Q: The target is a protein containing an archaeal/bacterial peptidase C-terminal domain, and the binder is an antibody Fv.

Target sequence: MKKAIYSIFVVGLFFLLSGTANGQCNPEQFTDACIPKLASGFNFLKSYKIDGQGGAKNKVEYSYVFTKGTQYMINVCATGESTDGIVVSLFDSNRNQVASSKLNGQYISAIAYPCNTTGIYYIQYTFDNSAQFCGGSALGFKR

Starting Fv: VH: QVQLVQSGAEVKKPGASVKVSCKASGYRFTWSYIHWVRQAPGQGLEWMGYIDPFSDDTKYNEKFKGKATMTSDTSASTAYMELSSLRSDDTAVYYCARDIALFGILEYWGQGTTVTVSS VL: DIVMTQSPSTLSASVGDRVTITCKASQSISTRLAWYQQKPGKAPKLLISDLIPRLSGVPSRFSGSGSGTEFTLTISSLQPDDFATYFCQQYYSESVTFGQGTKLEIK

Predicted structure:
């Protein structure tokens, strides 16, 4: 039907103008912003992208080897003034949760972990009733 | 429920020493620093330093180096602060406080310990 | 050391007033500032920090703003329970420092 072509073209133009927020994750600005936001005395190790793909992913996960006797910190940075709804959780090699940035219904924008066991740890980002699906993170350590 | 319970009030003479205790409960003692903060009568808050019970590392405000000694006993979940060579201007309330995620934000406070130094 | 300077030192206000308290840092501290309330004979209570966007048990009339060197605490409609001394505190450095305090008194 030739009339449907006109409707699709006009609707397509509106979608192009309004769809930019959900389809765009620019993680470099968030990871760069997170590095200086590590607590004083922590040294930067690695940054991580948090890309929930507009809500299509319900979690993002990475791994890192932690060393016994070292303190680790993992923070979260996102668009706006708050990271509410983005939760970082840390799991040991047996997949037991050892730390979380959500405590008793409160969101904290970082976790700290005093490592007592050398091994592989899983750093998991989840979206808990979040309007935010794009962010960055920095991993740091204190000797 | 996180709790920090401090030892009771002390009255001391100049030149003496005092050791204030801070017993922690309701969290993993080695997972947070314990900070010490003093408040002289009618004055503001003055940060003295912290101890890391995980490593026994300390950070002191330069003003209190040689005056204060911070220690911890992980088996008793207790932090200590000893003040030496007391003077009348050491008269204050001394607080312990637990930080958030090692950032130095003081979420939970002890009730305070009044130390009075008089001749 | 990072010097934190609060103004005013004393503020007189009435119930229902909107009040602001200013904290100025001697150098940029990014957003690394916390606010505390202290009532006579009591330990300080944490009110605001950027690490905990919604601190449980703190009324919504308390808000903080600022970055760099200048920060404000705002109480939008003063209540009888709000008459206390308020302290800012930087946590940008490992050597934490407090402002000198602002005493909020009933007019």
């Amino acid at each position: 039907m030739k009339k449907a072509i006109y409707s699709i073209f006009v609707v397509g133009l509106f979608f192009l103008l309004s769809g930019t927020a959900n389809g765009q994750c620019n993680p470099e600005q968030f990871t760069d912003a997170c590095i200086p936001k590590l607590a004083s005395g922590f040294n930067f190790l690695k940054s991580y992208k948090i890309d929930g793909q507009g809500g299509a992913k319900n979690k993002v996960e990475y791994s890192y080897v932690f060393t016994k006797g070292t303190q680790y910190m993992i923070n979260v940075c996102a668009t706006g003034e708050s990271t509410d709804g983005i939760v970082v959780s840390l799991f040991d090699s047996n997949r037991n949760q050892v730390a979380s940035s959500k405590l008793n219904g409160q969101y904290i924008s970082a976790i700290a972990y005093p490592c007592n066991t050398t091994g592989i740890y899983y750093i998991q980002y989840t979206f808990d009733n979040s309007a935010q699906f794009c962010g960055g993170s920095a991993l740091g350590f204190k000797r | 429920q996180v709790q920090l319970v401090q030892s009771g009030a002390e009255v001391k003479k100049p030149g003496a020493s005092v050791k204030v205790s801070c017993k922690a409960s309701g969290y993993r003692f080695t997972w947070s620093y314990i900070h010490w903060v003093r408040q002289a009568p009618g004055q503001g808050l003055e940060w003295m330093g912290y101890i890391d019970p995980f490593s026994d590392d300390t950070k002191y405000n330069e003003k209190f180096k040689g005056k204060a000694t911070m220690t911890s006993d992980t088996s008793a979940s207790t932090a200590y602060m000893e003040l030496s060579s007391l003077r009348s201007d050491d008269t204050a309330v001394y607080y312990c406080a637990r930080d958030i995620a090692l950032f130095g934000i003081l979420e939970y406070w002890g009730q305070g310990t009044t130390v009075t130094v008089s001749s | 050391d990072i010097v934190m300077t609060q103004s005013p030192s004393t503020l007189s206000a009435s119930v229902g007033d909107r009040v602001t308290i200013t904290c100025k840092a001697s150098q940029s501290i990014s957003t690394r500032l916390a606010w505390y309330q202290q009532k006579p004979g009591k330990a300080p209570k944490l009110l605001i920090s950027d690490l905990i966007p919604r601190l449980s048990g703190v009324p919504s009339r308390f808000s903080g703003s600022g970055s760099g060197t200048e920060f404000t605490l705002t109480i939008s409609s003063l209540q009888p329970d709000d008459f206390a001394t308020y302290f800012c505190q930087q946590y940008y450095s490992e050597s934490v420092t407090f402002g000198q305090g602002t005493k909020l008194e009933i007019k």

Where do they meet?

A: Every structure and every effect on binding here is computed, not measured. Numbering is sequential along each chain and follows no antibody scheme.

Heavy-chain Trp31 and Phe54 gather around target Pro114, while heavy-chain Leu102 and Phe103 cover a hydrophobic patch including target Phe42, Met73 and Ala112. Light-chain CDR-L2 lies along target Gln106 to Ser109, and light-chain Arg32 reaches the target backbone around Lys37. Target Lys142 meets heavy-chain Tyr33 and light-chain Glu94.

Q: Could heavy-chain L102I with light-chain S56P weaken the interaction?

A: Yes, it likely weakens it greatly, so the starting design remains the incumbent, the best so far. Heavy-chain Leu102 rests on target Phe42 and Ala112, and the backbone of light-chain Ser56 hydrogen-bonds to target Gln106. The variant cannot be placed reliably. Isoleucine's earlier branch or proline's missing backbone NH could be responsible.

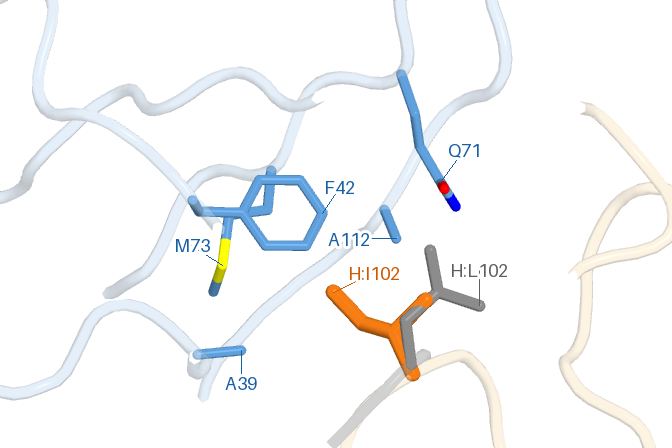
Heavy-chain L102I near target Phe42 and Ala112, with the old side chain gray, the new one orange and target residues blue. These views use one predicted model apiece and draw its polar contacts as dashes; the text counts only contacts that most of the models share.

Q: Suppose light-chain R32A were introduced. What would happen to binding?

A: It would probably weaken sharply. This CDR-L1 arginine lies against target Lys37 and hydrogen-bonds to the backbone of target Pro36, Lys37 and Leu38. With alanine, no dependable binding arrangement emerges. The carbonyls at this short helix plausibly need a long hydrogen-bond donor.

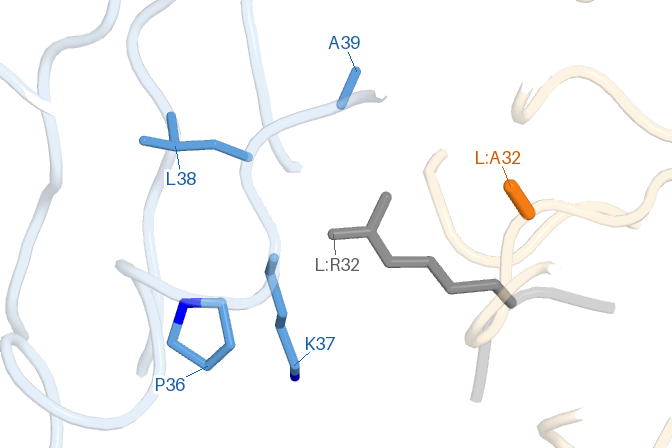
Light-chain R32A beside target Pro36, Lys37 and Leu38.

Q: Heavy-chain L102W: good idea or bad idea for binding?

A: Good idea; predicted affinity rises. Tryptophan keeps leucine's contacts with target Phe42 and Ala112 and extends to target Gln71, Tyr113 and Pro114, suggesting that its broad ring covers the patch more fully. Meanwhile, target Lys142 switches its salt bridge from light-chain Glu94 to heavy-chain Asp52. This variant becomes the incumbent.

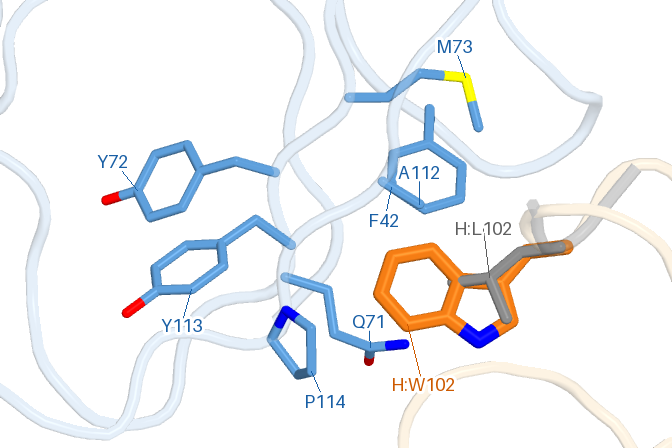
Heavy-chain L102W among target Phe42, Gln71, Ala112, Tyr113 and Pro114.

Q: Does heavy-chain D52N with light-chain I52M weaken or strengthen binding?

A: It weakens predicted binding severely. Heavy-chain Asp52 has a hydrogen bond to target Gln71 and the salt bridge to target Lys142; neutral asparagine keeps neither and only grazes target Pro114. Light-chain Met52 retains isoleucine's contact with target Gln106 and adds target Ile108. The lost polar bonds are the likelier cause, though the edits are not separated.

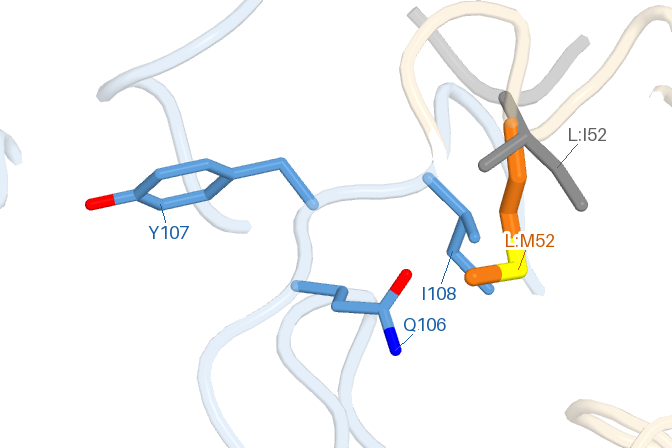
Light-chain I52M beside target Gln106, Tyr107 and Ile108.

Q: How should the variant with heavy-chain Y50Q and light-chain L51F rank against the incumbent?

A: Below it in predicted binding. Heavy-chain Tyr50 brushes target Lys142, whereas glutamine finds no lasting partner. Light-chain Phe51, like the leucine, lies on target Ile108 and Ser109, and it also reaches target Ala110. However, light-chain Ile52 and Ser56 let go of target Gln106, so the larger ring may displace CDR-L2.

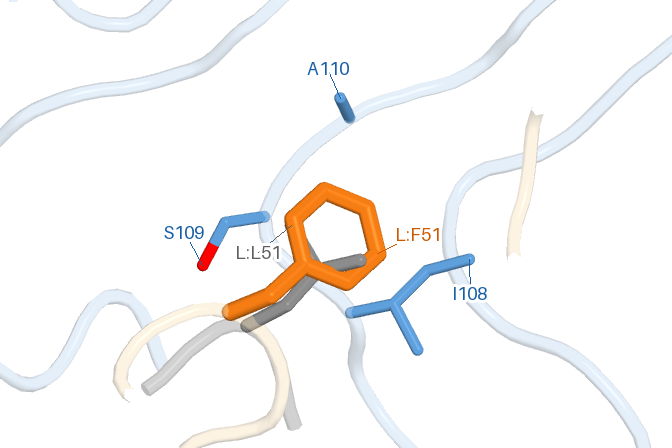
Light-chain L51F beside target Ile108, Ser109 and Ala110.

Q: Does heavy-chain W102F with light-chain S93D compromise binding?

A: Yes, it is predicted to. Heavy-chain Phe102 keeps most of tryptophan's contacts but misses target Tyr113. Light-chain residue 93 only skims target Ser40 either way, and light-chain Arg32 loses its hydrogen bond to the backbone of target Lys37. The smaller ring may cover too little, although the added charge could also matter.

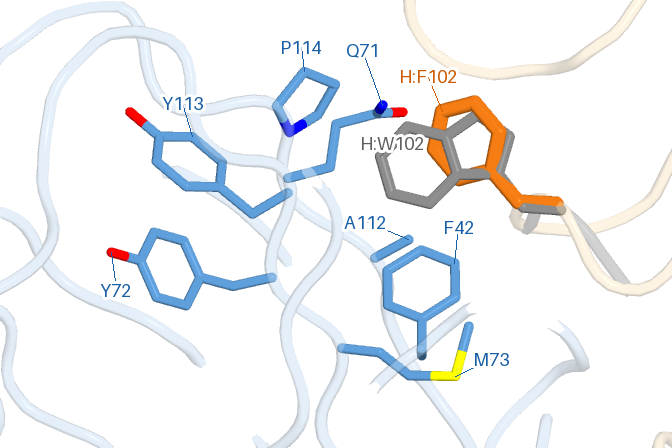
Heavy-chain W102F among target Phe42, Gln71, Tyr113 and Pro114.

Q: Could heavy-chain F54M weaken the interaction?

A: Yes, a large loss is expected. This CDR-H2 phenylalanine sits against target Gly69, Gln71 and Pro114, and with methionine the Fv's placement becomes uncertain. A flat, rigid ring probably suits the glycine and proline surface better than a flexible chain.

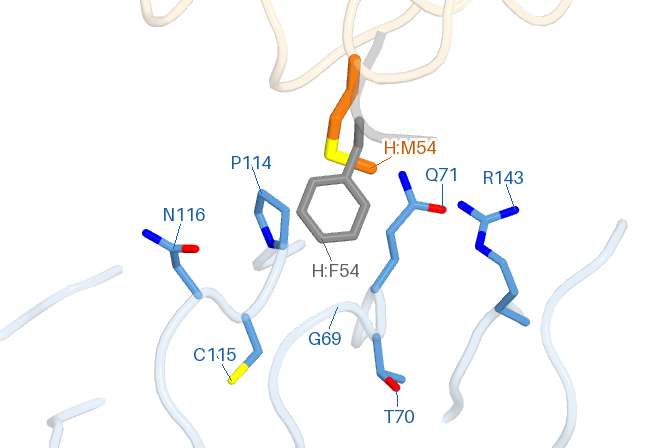
Heavy-chain F54M near target Gly69, Gln71 and Pro114.

Q: Suppose heavy-chain D52Y and light-chain L55Q were introduced. What would happen?

A: Binding would probably fall steeply. Heavy-chain Asp52 bonds to target Gln71 and Lys142, while light-chain Leu55 hardly reaches target Gln106. No trustworthy arrangement shows the new contacts. Replacing a small acid with a bulky neutral ring seems the bigger disturbance, but either edit could contribute.

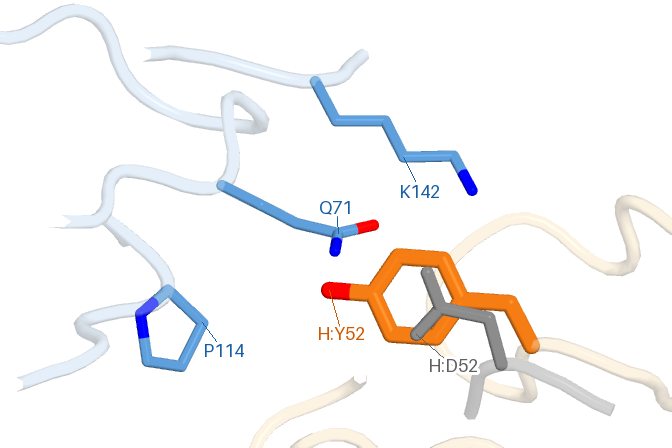
Heavy-chain D52Y near target Gln71, Pro114 and Lys142.

Q: Heavy-chain W31S with light-chain R32K: good idea or bad idea?

A: Bad idea; modelled binding drops. Heavy-chain Trp31 spans target Ala99, Tyr113 and Pro114, but serine reaches only the proline. Light-chain Lys32 hydrogen-bonds to the backbone of target Pro36 and Leu38, replacing arginine's contacts with target Lys37. Heavy-chain Asp52 also loses its salt bridge. This pair alone cannot show which edit is costly.

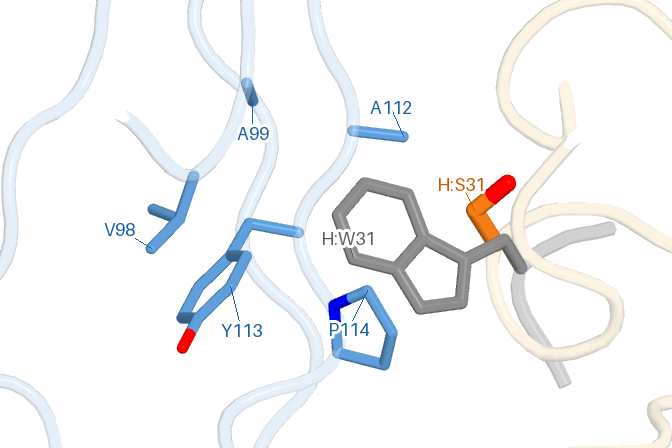
Heavy-chain W31S beside target Ala99, Tyr113 and Pro114.

Q: Does light-chain R32K alone weaken or strengthen binding?

A: Neither; predicted binding is about steady, and the incumbent stays. Lysine still lies against target Lys37 and trades arginine's hydrogen bond there for bonds to the backbone of target Pro36 and Leu38. Either long, positive donor apparently serves where alanine does not. That points to heavy-chain W31S as the previous variant's liability.

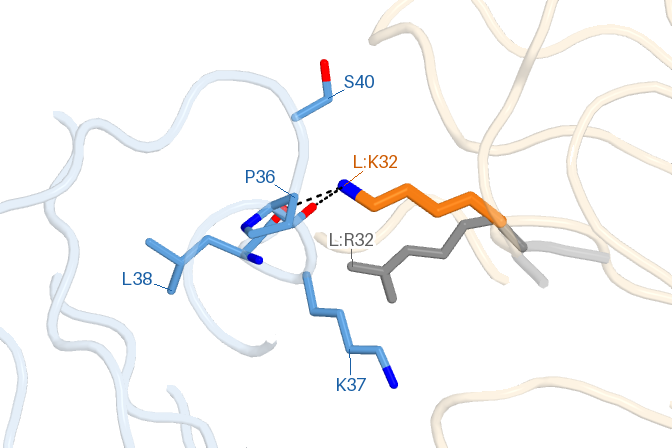
Light-chain R32K beside target Pro36, Lys37 and Leu38.

Q: How should heavy-chain S55R with light-chain R32K rank against the incumbent?

A: Above it in predicted binding, and both edits carry forward. Heavy-chain Ser55 scarcely meets target Gln71, whereas arginine lies along target Gln71 and Arg143 and hydrogen-bonds to the latter's backbone. Light-chain Lys32 behaves as it does alone, so the gain probably comes from the arginine's reach.

Elsewhere, target Lys142 gains a hydrogen bond with heavy-chain Tyr50 and returns its salt bridge from heavy-chain Asp52 to light-chain Glu94. The backbone of light-chain Tyr92 also bonds to target Ser40.

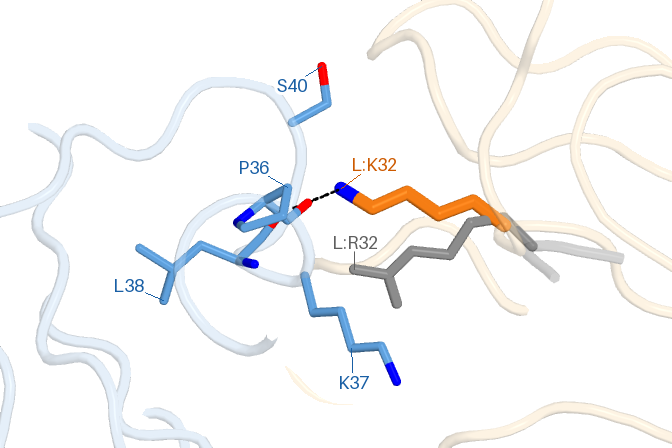
Light-chain R32K with target Pro36, Lys37, Leu38 and Ser40.

Q: Does heavy-chain W31F compromise binding?

A: No, it is a predicted improvement and becomes the incumbent. Phenylalanine stays on target Tyr113 and Pro114 while giving up target Ala99. The contacts alone do not explain the gain.

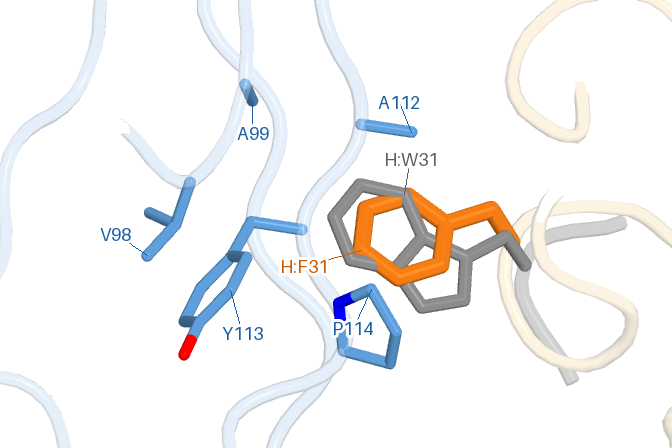
Heavy-chain W31F beside target Ala99, Tyr113 and Pro114.

Q: Could heavy-chain F54S weaken the interaction?

A: Yes, it likely weakens it drastically. The incumbent's ring covers target Gly69, Gln71, Pro114 and Cys115, and the serine variant has no reliable docking position. Since both methionine and serine fare badly, the aromatic shape appears important.

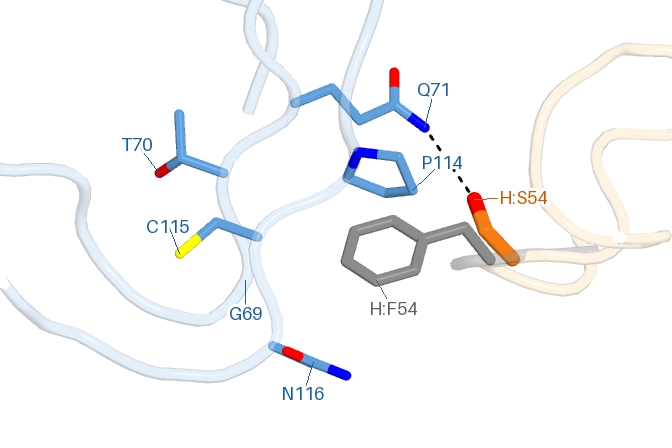
Heavy-chain F54S near target Gly69, Gln71, Pro114 and Cys115.

Q: Suppose heavy-chain F31L were introduced. What would happen to binding?

A: It would probably become much weaker. Leucine keeps the contact with target Pro114 but loses target Tyr113, and a hydrogen bond gained between heavy-chain Arg55 and the backbone of target Arg143 does not appear to compensate. Tryptophan and phenylalanine both reach that tyrosine while serine and leucine miss it, suggesting that this position needs a ring.

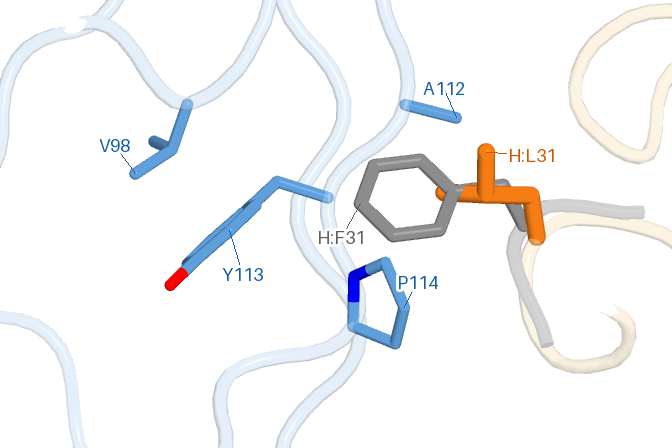
Heavy-chain F31L beside target Tyr113 and Pro114.

Q: Which design is best overall?

A: The one carrying heavy-chain W31F, S55R and L102W with light-chain R32K. It is predicted to bind far better than the start, with a confidently modelled interface.

Final Fv: VH: QVQLVQSGAEVKKPGASVKVSCKASGYRFTFSYIHWVRQAPGQGLEWMGYIDPFRDDTKYNEKFKGKATMTSDTSASTAYMELSSLRSDDTAVYYCARDIAWFGILEYWGQGTTVTVSS VL: DIVMTQSPSTLSASVGDRVTITCKASQSISTKLAWYQQKPGKAPKLLISDLIPRLSGVPSRFSGSGSGTEFTLTISSLQPDDFATYFCQQYYSESVTFGQGTKLEIK

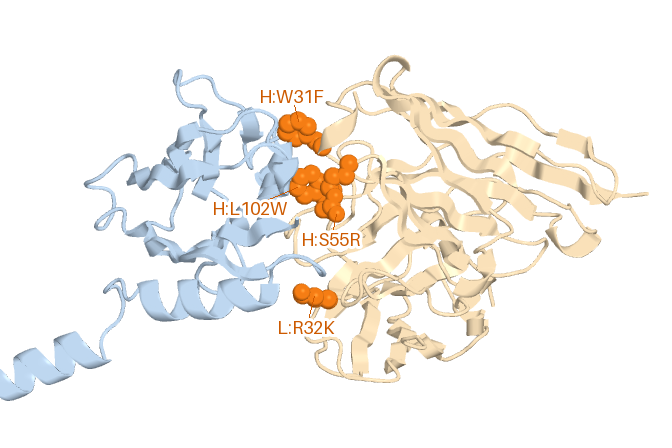
The whole final complex, with the target pale blue, the binder pale orange and side chains that differ from the start as orange spheres.

Q: What does this target want from a binder?

A: The predictions favor aromatic rings around target Pro114: phenylalanine at heavy-chain 31 and 54, and tryptophan at heavy-chain 102, with heavy-chain Phe103 alongside on target Met73. They also favor heavy-chain Asp52 and Arg55 near target Gln71, and lysine or arginine at light-chain 32 for the target's backbone carbonyls. In the best model, heavy-chain Tyr33 and Tyr50 and light-chain Glu94 surround target Lys142, while CDR-L2 holds target Gln106, Ile108 and Ser109.

They argue against removing the rings at heavy-chain 31 or 54, or cutting light-chain 32 back to alanine. Less certainly, because those edits come in pairs, they discourage replacing heavy-chain Asp52, enlarging light-chain Leu51 or putting proline at light-chain 56.